# Nanobody variants against a gamma-glutamylcyclotransferase AIG2-like protein

The target is a gamma-glutamylcyclotransferase AIG2-like domain-containing protein from Gammaproteobacteria.

Target sequence: MKTYLFVYGTLRRSLSHHNRLTVAAEFISLATMQGKLYLPATYPGAIDSDDNDDRVAGEVYRIINESCLLESLDDYEACSPRYQTPHEYCRVQRPVQLLDGAMLTAWVYLYNWPVTNLPIVPSGDFLHCIQQ

Starting nanobody, numbered sequentially along the chain: QVQLVESGGGLVQAGGSLRLSCAASRYTSFYYYTAWFRRAPGKEREFVAAILSALDSTTYADSVKGRFTISRDHAKNTVSLQMNSLRPEDTAVYYCAIKGGRYGAFEEEDFEYWGQGTRVTVSA

Here is the predicted structure of the unmutated complex.
């Protein structure tokens, strides 16, 4: 069974933590997820949205070794069992839309702490935000 | 620049208590950790405790869990470490440090700003 990962933050291509993916995942496409993007710090966090117009921009990867990669990423995202709850991110599955319009279900790390006091990224695209 | 100033160190007998304080300017991110590390003579600096901004959730090293309590005074923008049931092996220079909120692991390399340290000596 093929499994997929959607990344929208520091794991994206050209960013500092992307190398966590390069040995265990294969880039498939740019993609979007229905959601809103916030800035808890110098890194982003996405949450779900009921508004179809709210989109988070990111990238989809095919996972080569699911248990190995997800265990490593759970530690990076501080949502593995060794971290106190509530975790900052939670790993869930969500539909994502590829550039060609195809839909996939992918793993994604959604932000789990309150966002009410965080800046929003109106474009939904972390790369656009940091290029300004 | 974030400025960190520790205070409250001193000499105490085993079984006694001390309260350390860290005065810090506000960090730019909404979520960030303030942590205590310590360095015993001849050893590497090790994590002691951390507290998250706003939510005040805490993390402790196993060696201090149950004896030390980290807390935040939001009005004074200070973080304190209450150290109870002190042991000679708690003797060290204690450092206050700050990092952004993302990395749950509390490695020395993850911390961006550091204080000068305050010495704690626990006599037998």
């Amino acid at each position: 069974m093929k499994t997929y990962l959607f990344v929208y933050g520091t794991l994206r291509r050209s960013l500092s933590h992307h190398n966590r993916l390069t040995v265990a995942a294969e880039f498939i496409s740019l993609a979007t997820m229905q959601g809103k993007l916030y800035l808890p710090a110098t890194y982003p966090g996405a949450i779900d949205s009921d508004d179809n117009d709210d989109r988070v921009a990111g990238e989809v990867y095919r996972i080569i070794n699911e248990s190995c990669l997800l265990e490593s990423l759970d530690d990076y995202e501080a949502c593995s069992p060794r971290y106190q709850t509530p975790h900052e991110y939670c790993r869930v599955q969500r539909p994502v839309q590829l550039l060609d319009g195809a839909m996939l279900t992918a793993w994604v790390y959604l932000y789990n702490w309150p966002v009410t006091n965080l800046p929003i990224v109106p474009s939904g695209d972390f790369l656009h935000c940091i290029q300004q | 620049q974030v400025q960190l100033v520790e205070s409250g160190g001193g000499l105490v007998q085993a079984g006694g208590s001390l309260r350390l304080s860290c005065a810090a300017s506000r960090y730019t991110s909404f979520y960030y950790y303030t942590a205590w590390f310590r360095r015993a003579p001849g050893k590497e600096r090790e994590f002691v405790a951390a507290i998250l901004s706003a939510l005040d959730s805490t993390t402790y090293a196993d060696s201090v869990k149950g004896r030390f309590t980290i807390s935040r005074d939001h009005a004074k923008n200070t973080v304190s470490l209450q150290m109870n049931s002190l042991r000679p092996e708690d003797t060290a220079v204690y450092y206050c440090a700050i990092k952004g909120g993302r990395y749950g692991a509390f490695e020395e390399e993850d911390f961006e700003y550091w204080g000068q340290g305050t010495r704690v000596t626990v006599s037998a």

All structures here are computer models, and the effects on binding are predicted from them rather than measured.

1. The G101A substitution in the binder's CDR3 is predicted to enhance affinity over the starting design. Glycine only grazes target Y43 and E88, whereas alanine rests against target W113. The added methyl probably helps by covering part of the indole, and it may also steady the loop. This mutant becomes the reference, the design on which further edits are made and judged.

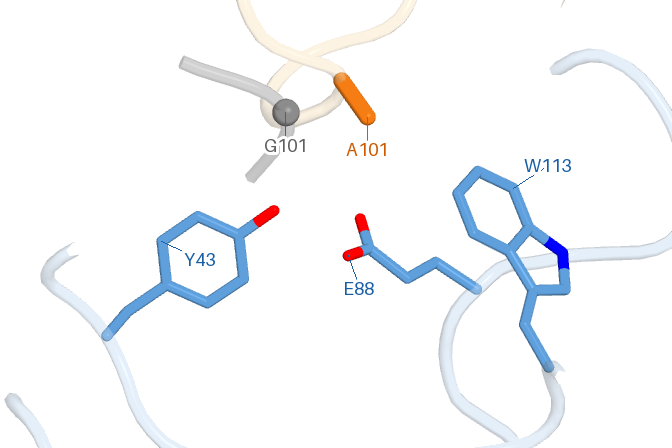
G101A, with the old residue in gray, the new one in orange, and target Y43, E88 and W113 in blue. Dashes in these pictures mark polar contacts in a single prediction; the text follows the consensus of the predictions, so the two can differ.

2. Here we model Y31I in CDR1, and it appears to impair binding severely. In the reference, binder Y31 lies against target Y111, W113 and L118 and hydrogen-bonds to the backbone of target P114. With isoleucine, the binder has no reliable placement. A short, branched aliphatic chain presumably replaces neither the ring nor its hydrogen bond, and tyrosine stays.

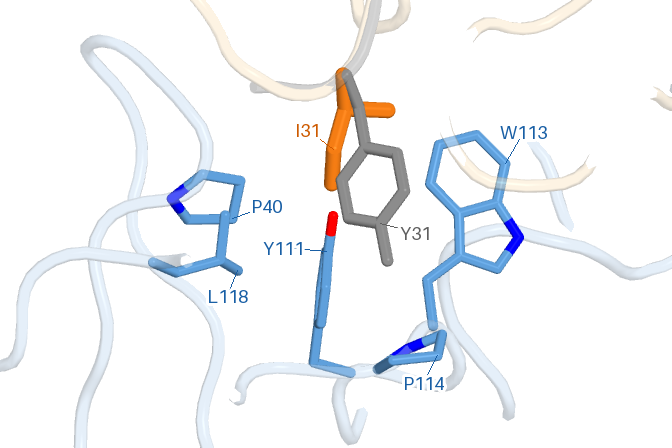
Y31I laid onto the reference pose, with target P40, Y111, W113, P114 and L118.

3. The T34E mutant, also in CDR1, is classed as affinity-neutral in the prediction. Neither threonine nor glutamate keeps a steady contact with the target, which may be why the new charge is tolerated. Binder Y31 loses its packing against target Y111 at no evident net cost. The edit is not kept.

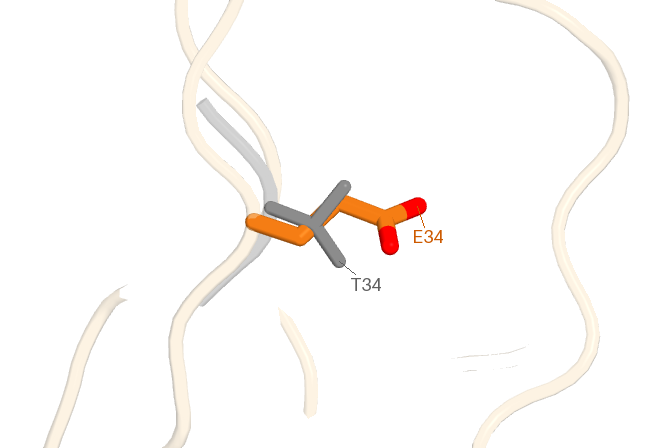
T34E, with no target residue near enough to be drawn.

4. Introduced into CDR2, S57Y is a predicted setback for binding. Serine just brushes target P86, and tyrosine packs against it, as aromatic rings often do with proline. Over in CDR3, however, binder Y103 loses its contact with target Y76. The local gain may come at the expense of the overall fit, and the reference keeps serine.

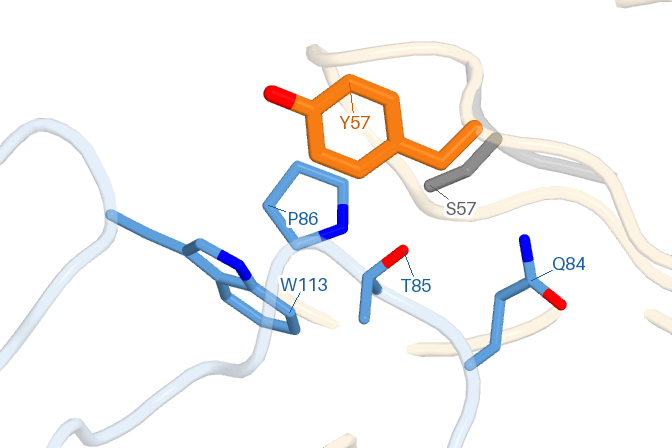
S57Y, with target Q84, T85, P86 and W113.

5. As for the Y31M variant, it is expected to bind far worse than the reference. No dependable pose emerges, so there are no new contacts to interpret. Methionine is flexible and hydrophobic, but that seems a poor substitute for a flat ring against target W113 and L118 and a hydrogen bond to target P114. The edit is dropped.

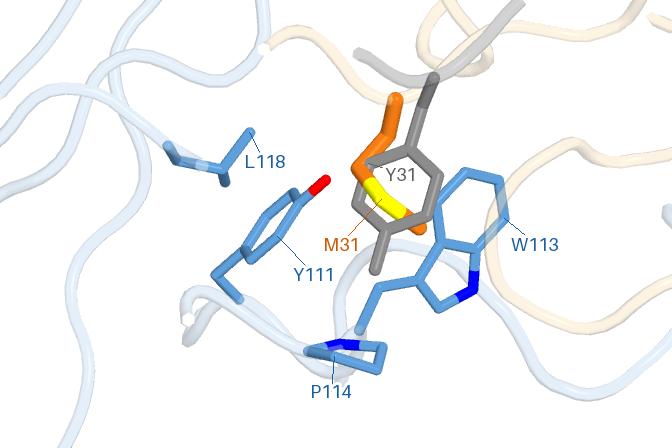
Y31M, with target Y111, W113, P114 and L118.

6. The Y31W substitution sharply reduces predicted affinity and leaves the binding geometry uncertain. Tryptophan is aromatic and can donate a hydrogen bond, but it is wider than tyrosine and holds its donor elsewhere. It plausibly cannot both fit beside target W113 and reach the backbone of target P114. The reference is unchanged.

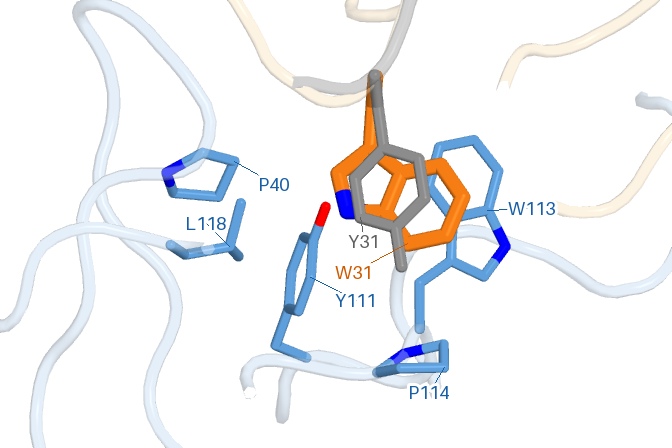
Y31W superposed on the reference pose, with target P40, Y111, W113, P114 and L118.

7. The edit modeled in this case is S29F in CDR1, and it appears to weaken binding greatly. Serine makes only glancing contact with target P40 and A41, and the phenylalanine mutant cannot be placed with confidence. Such light contacts do not explain so large a loss. Serine remains in the reference.

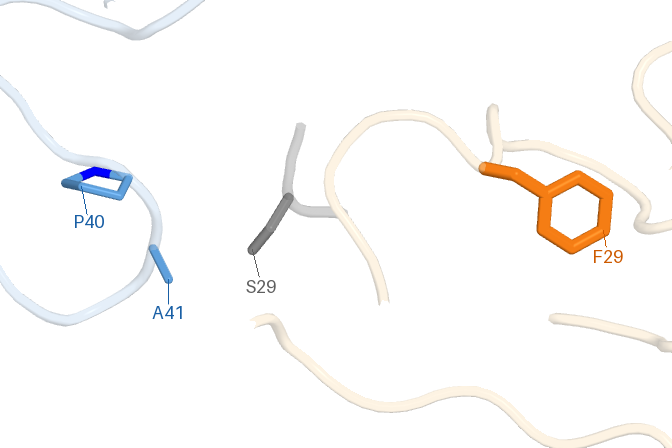
S29F laid onto the reference pose, with target P40 and A41.

8. The prediction classes the Y103I mutant, in CDR3, as affinity-reducing. Binder Y103 leans on Y76 in a target helix, while isoleucine finds no lasting partner. The shorter side chain probably cannot span the gap that the ring bridges, and the edit is set aside.

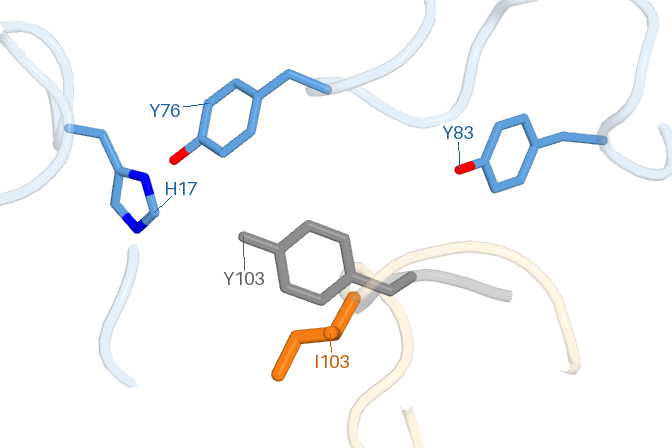
Y103I, with target H17, Y76 and Y83.

9. Introduced into the reference, Y31H is a major setback for computed binding. The model no longer settles on a trustworthy complex. Histidine offers a ring and hydrogen bonding, but it is smaller and more polar than tyrosine, so it likely falls short of target P114 and suits target W113 and L118 less well. Tyrosine is retained.

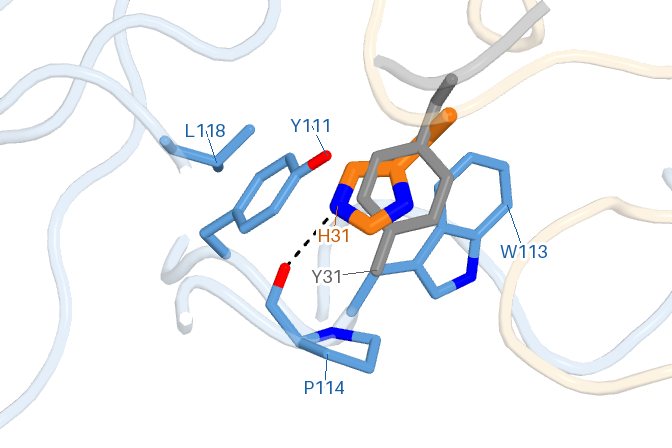
Y31H, with target Y111, W113, P114 and L118.

10. With the L52S variant in CDR2, the prediction is much worse binding. Leucine sits against target W113, the same indole that binder Y31 and A101 touch, and serine yields no credible pose. I read this as a need for nonpolar cover around that tryptophan, which a small polar side chain cannot give. Leucine stays.

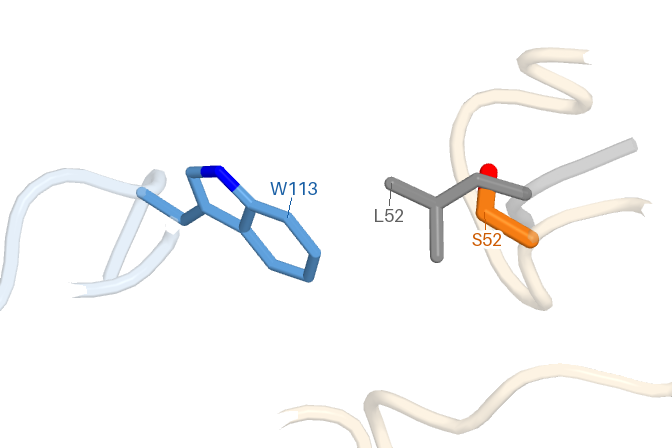
L52S, with target W113.

11. The R102V substitution in CDR3 is predicted to reduce affinity drastically. Arginine lies along target Y43 and Y76, hydrogen-bonds to the latter, and forms a salt bridge with target E77. Valine has neither the reach nor the charge for this, and the mutant's placement is unreliable. We cannot tell which interaction matters most, since the edit threatens them all. Arginine is kept.

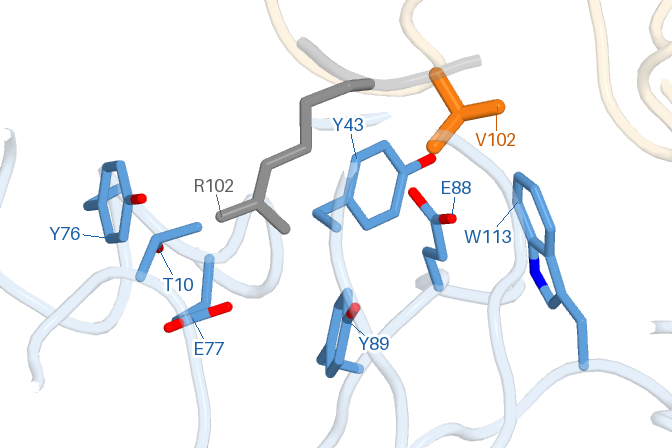
R102V laid onto the reference pose, with target T10, Y43, Y76, E77, E88, Y89 and W113.

12. When Y31F is modeled, it appears to impair binding severely, and no convincing pose results. Phenylalanine keeps the ring that meets target Y111, W113 and L118 and lacks only the hydroxyl. That points to the hydrogen bond with the backbone of target P114 as a key requirement, consistent with the losses for isoleucine, methionine, tryptophan and histidine. The reference stands.

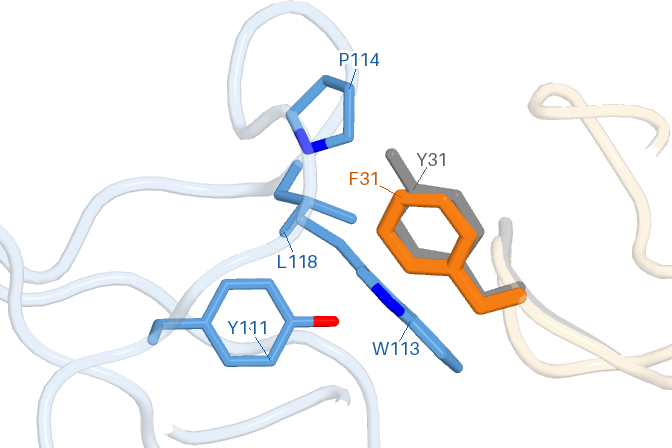
Y31F, with target Y111, W113, P114 and L118.

13. The F30Q mutant in CDR1 is computed to be strongly affinity-reducing. Phenylalanine rests on N117 and L118 in a target loop, whereas glutamine leaves the complex poorly defined. A flexible polar amide is probably a poor partner for the target leucine, which binder Y31 also touches. The edit is discarded.

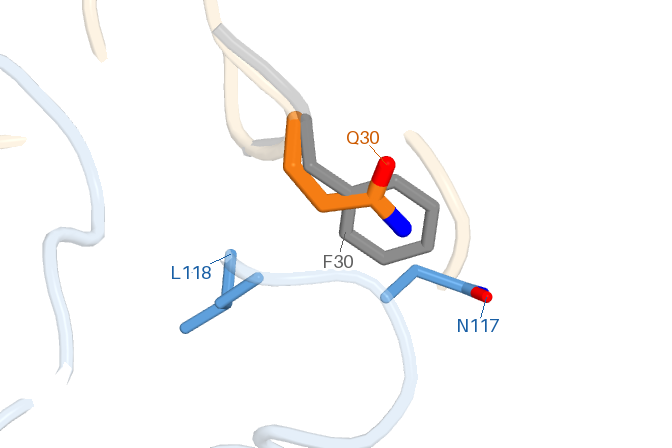
F30Q, with target N117 and L118.

14. Placed in CDR3, A105L is a predicted improvement for binding. Alanine scarcely reaches target Y83, while leucine packs against both target R82 and Y83. The longer side chain likely gains nonpolar contact with the tyrosine ring and the aliphatic part of the arginine. This mutant, carrying G101A and A105L, becomes the reference.

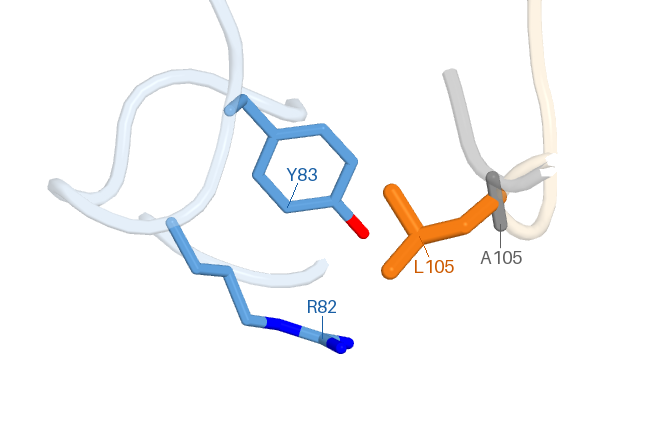
A105L, with target R82 and Y83.

15. As for the S29Y variant, it is expected to bind better than the reference. Where serine only skims target P40 and A41, tyrosine packs against A41, although binder R102 gives up its packing on target Y76. Ring bulk alone cannot be the explanation, given how S29F fares. The hydroxyl may matter, though no hydrogen bond is seen, or the difference may depend on A105L, which the phenylalanine mutant lacks. S29Y joins the reference.

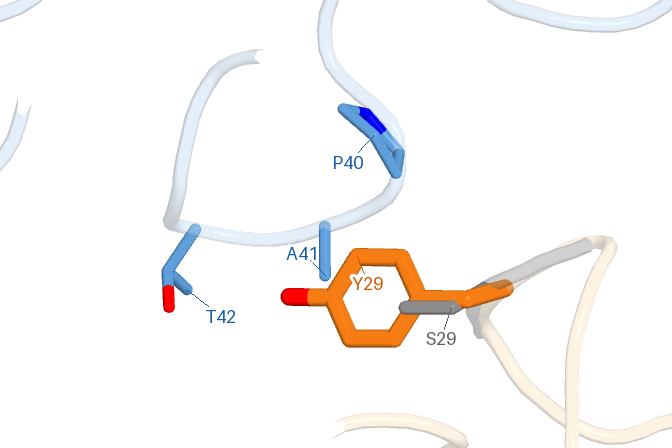
S29Y, with target P40, A41 and T42.

16. The G104L substitution in CDR3 reduces predicted affinity. Glycine lightly touches target A78 and Y83. The new leucine packs against target Y83, but the neighboring binder L105 loses its own contact with that ring. The two leucines may compete for one surface, or the loop may need glycine's backbone freedom. Glycine stays.

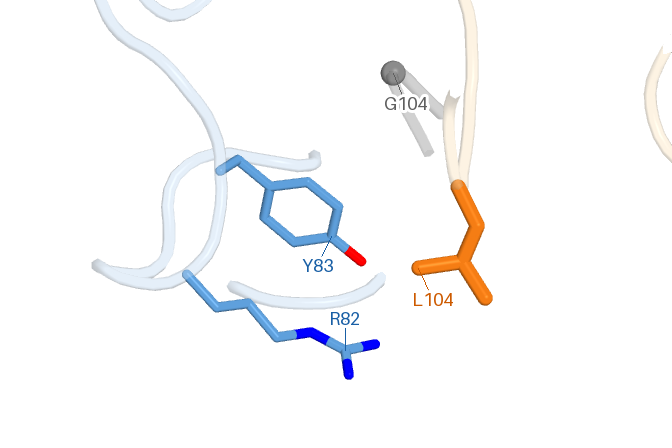
G104L, with the reference binder laid onto the mutant's pose beside target R82 and Y83.

The best design of the series combines S29Y, G101A and A105L. It is predicted to bind far better than the starting nanobody, and its interface is modeled with confidence.

Final sequence: QVQLVESGGGLVQAGGSLRLSCAASRYTYFYYYTAWFRRAPGKEREFVAAILSALDSTTYADSVKGRFTISRDHAKNTVSLQMNSLRPEDTAVYYCAIKGARYGLFEEEDFEYWGQGTRVTVSA

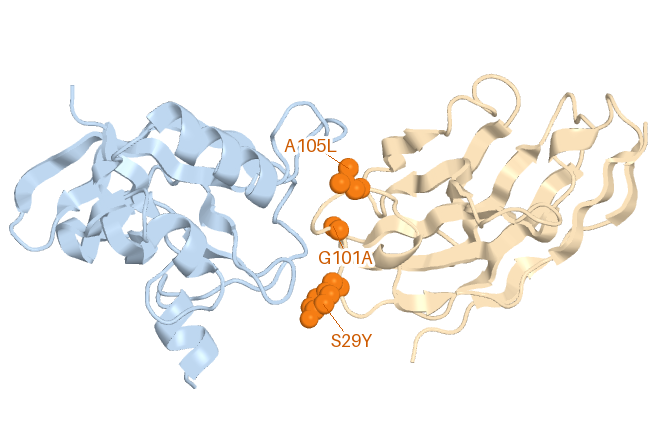
The final complex, with the target in pale blue, the binder in pale orange, and the side chains from S29Y, G101A and A105L as orange spheres.

The predictions favor a binder that surrounds target W113 with close packing, here from binder Y31, L52, A101 and the untested L55. Binder position 31 calls for tyrosine specifically, apparently because it pairs a ring with a hydroxyl that reaches the backbone of target P114. Beside it, phenylalanine at position 30 covers target N117 and L118. In CDR3, the favored residues are arginine at 102, for target Y43, Y76 and E77, and tyrosine at 103, for target Y76.

Added bulk is favored at some lightly touching binder positions: alanine at 101, leucine at 105 against target Y83, and tyrosine at 29 against target A41, though phenylalanine cannot be assumed to serve there. The models argue against replacing binder Y31, putting polar residues at 30 or 52, or shortening 102 or 103 to a branched aliphatic side chain. They also disfavor S57Y and G104L, each of which gains a local contact while the binder loses one elsewhere.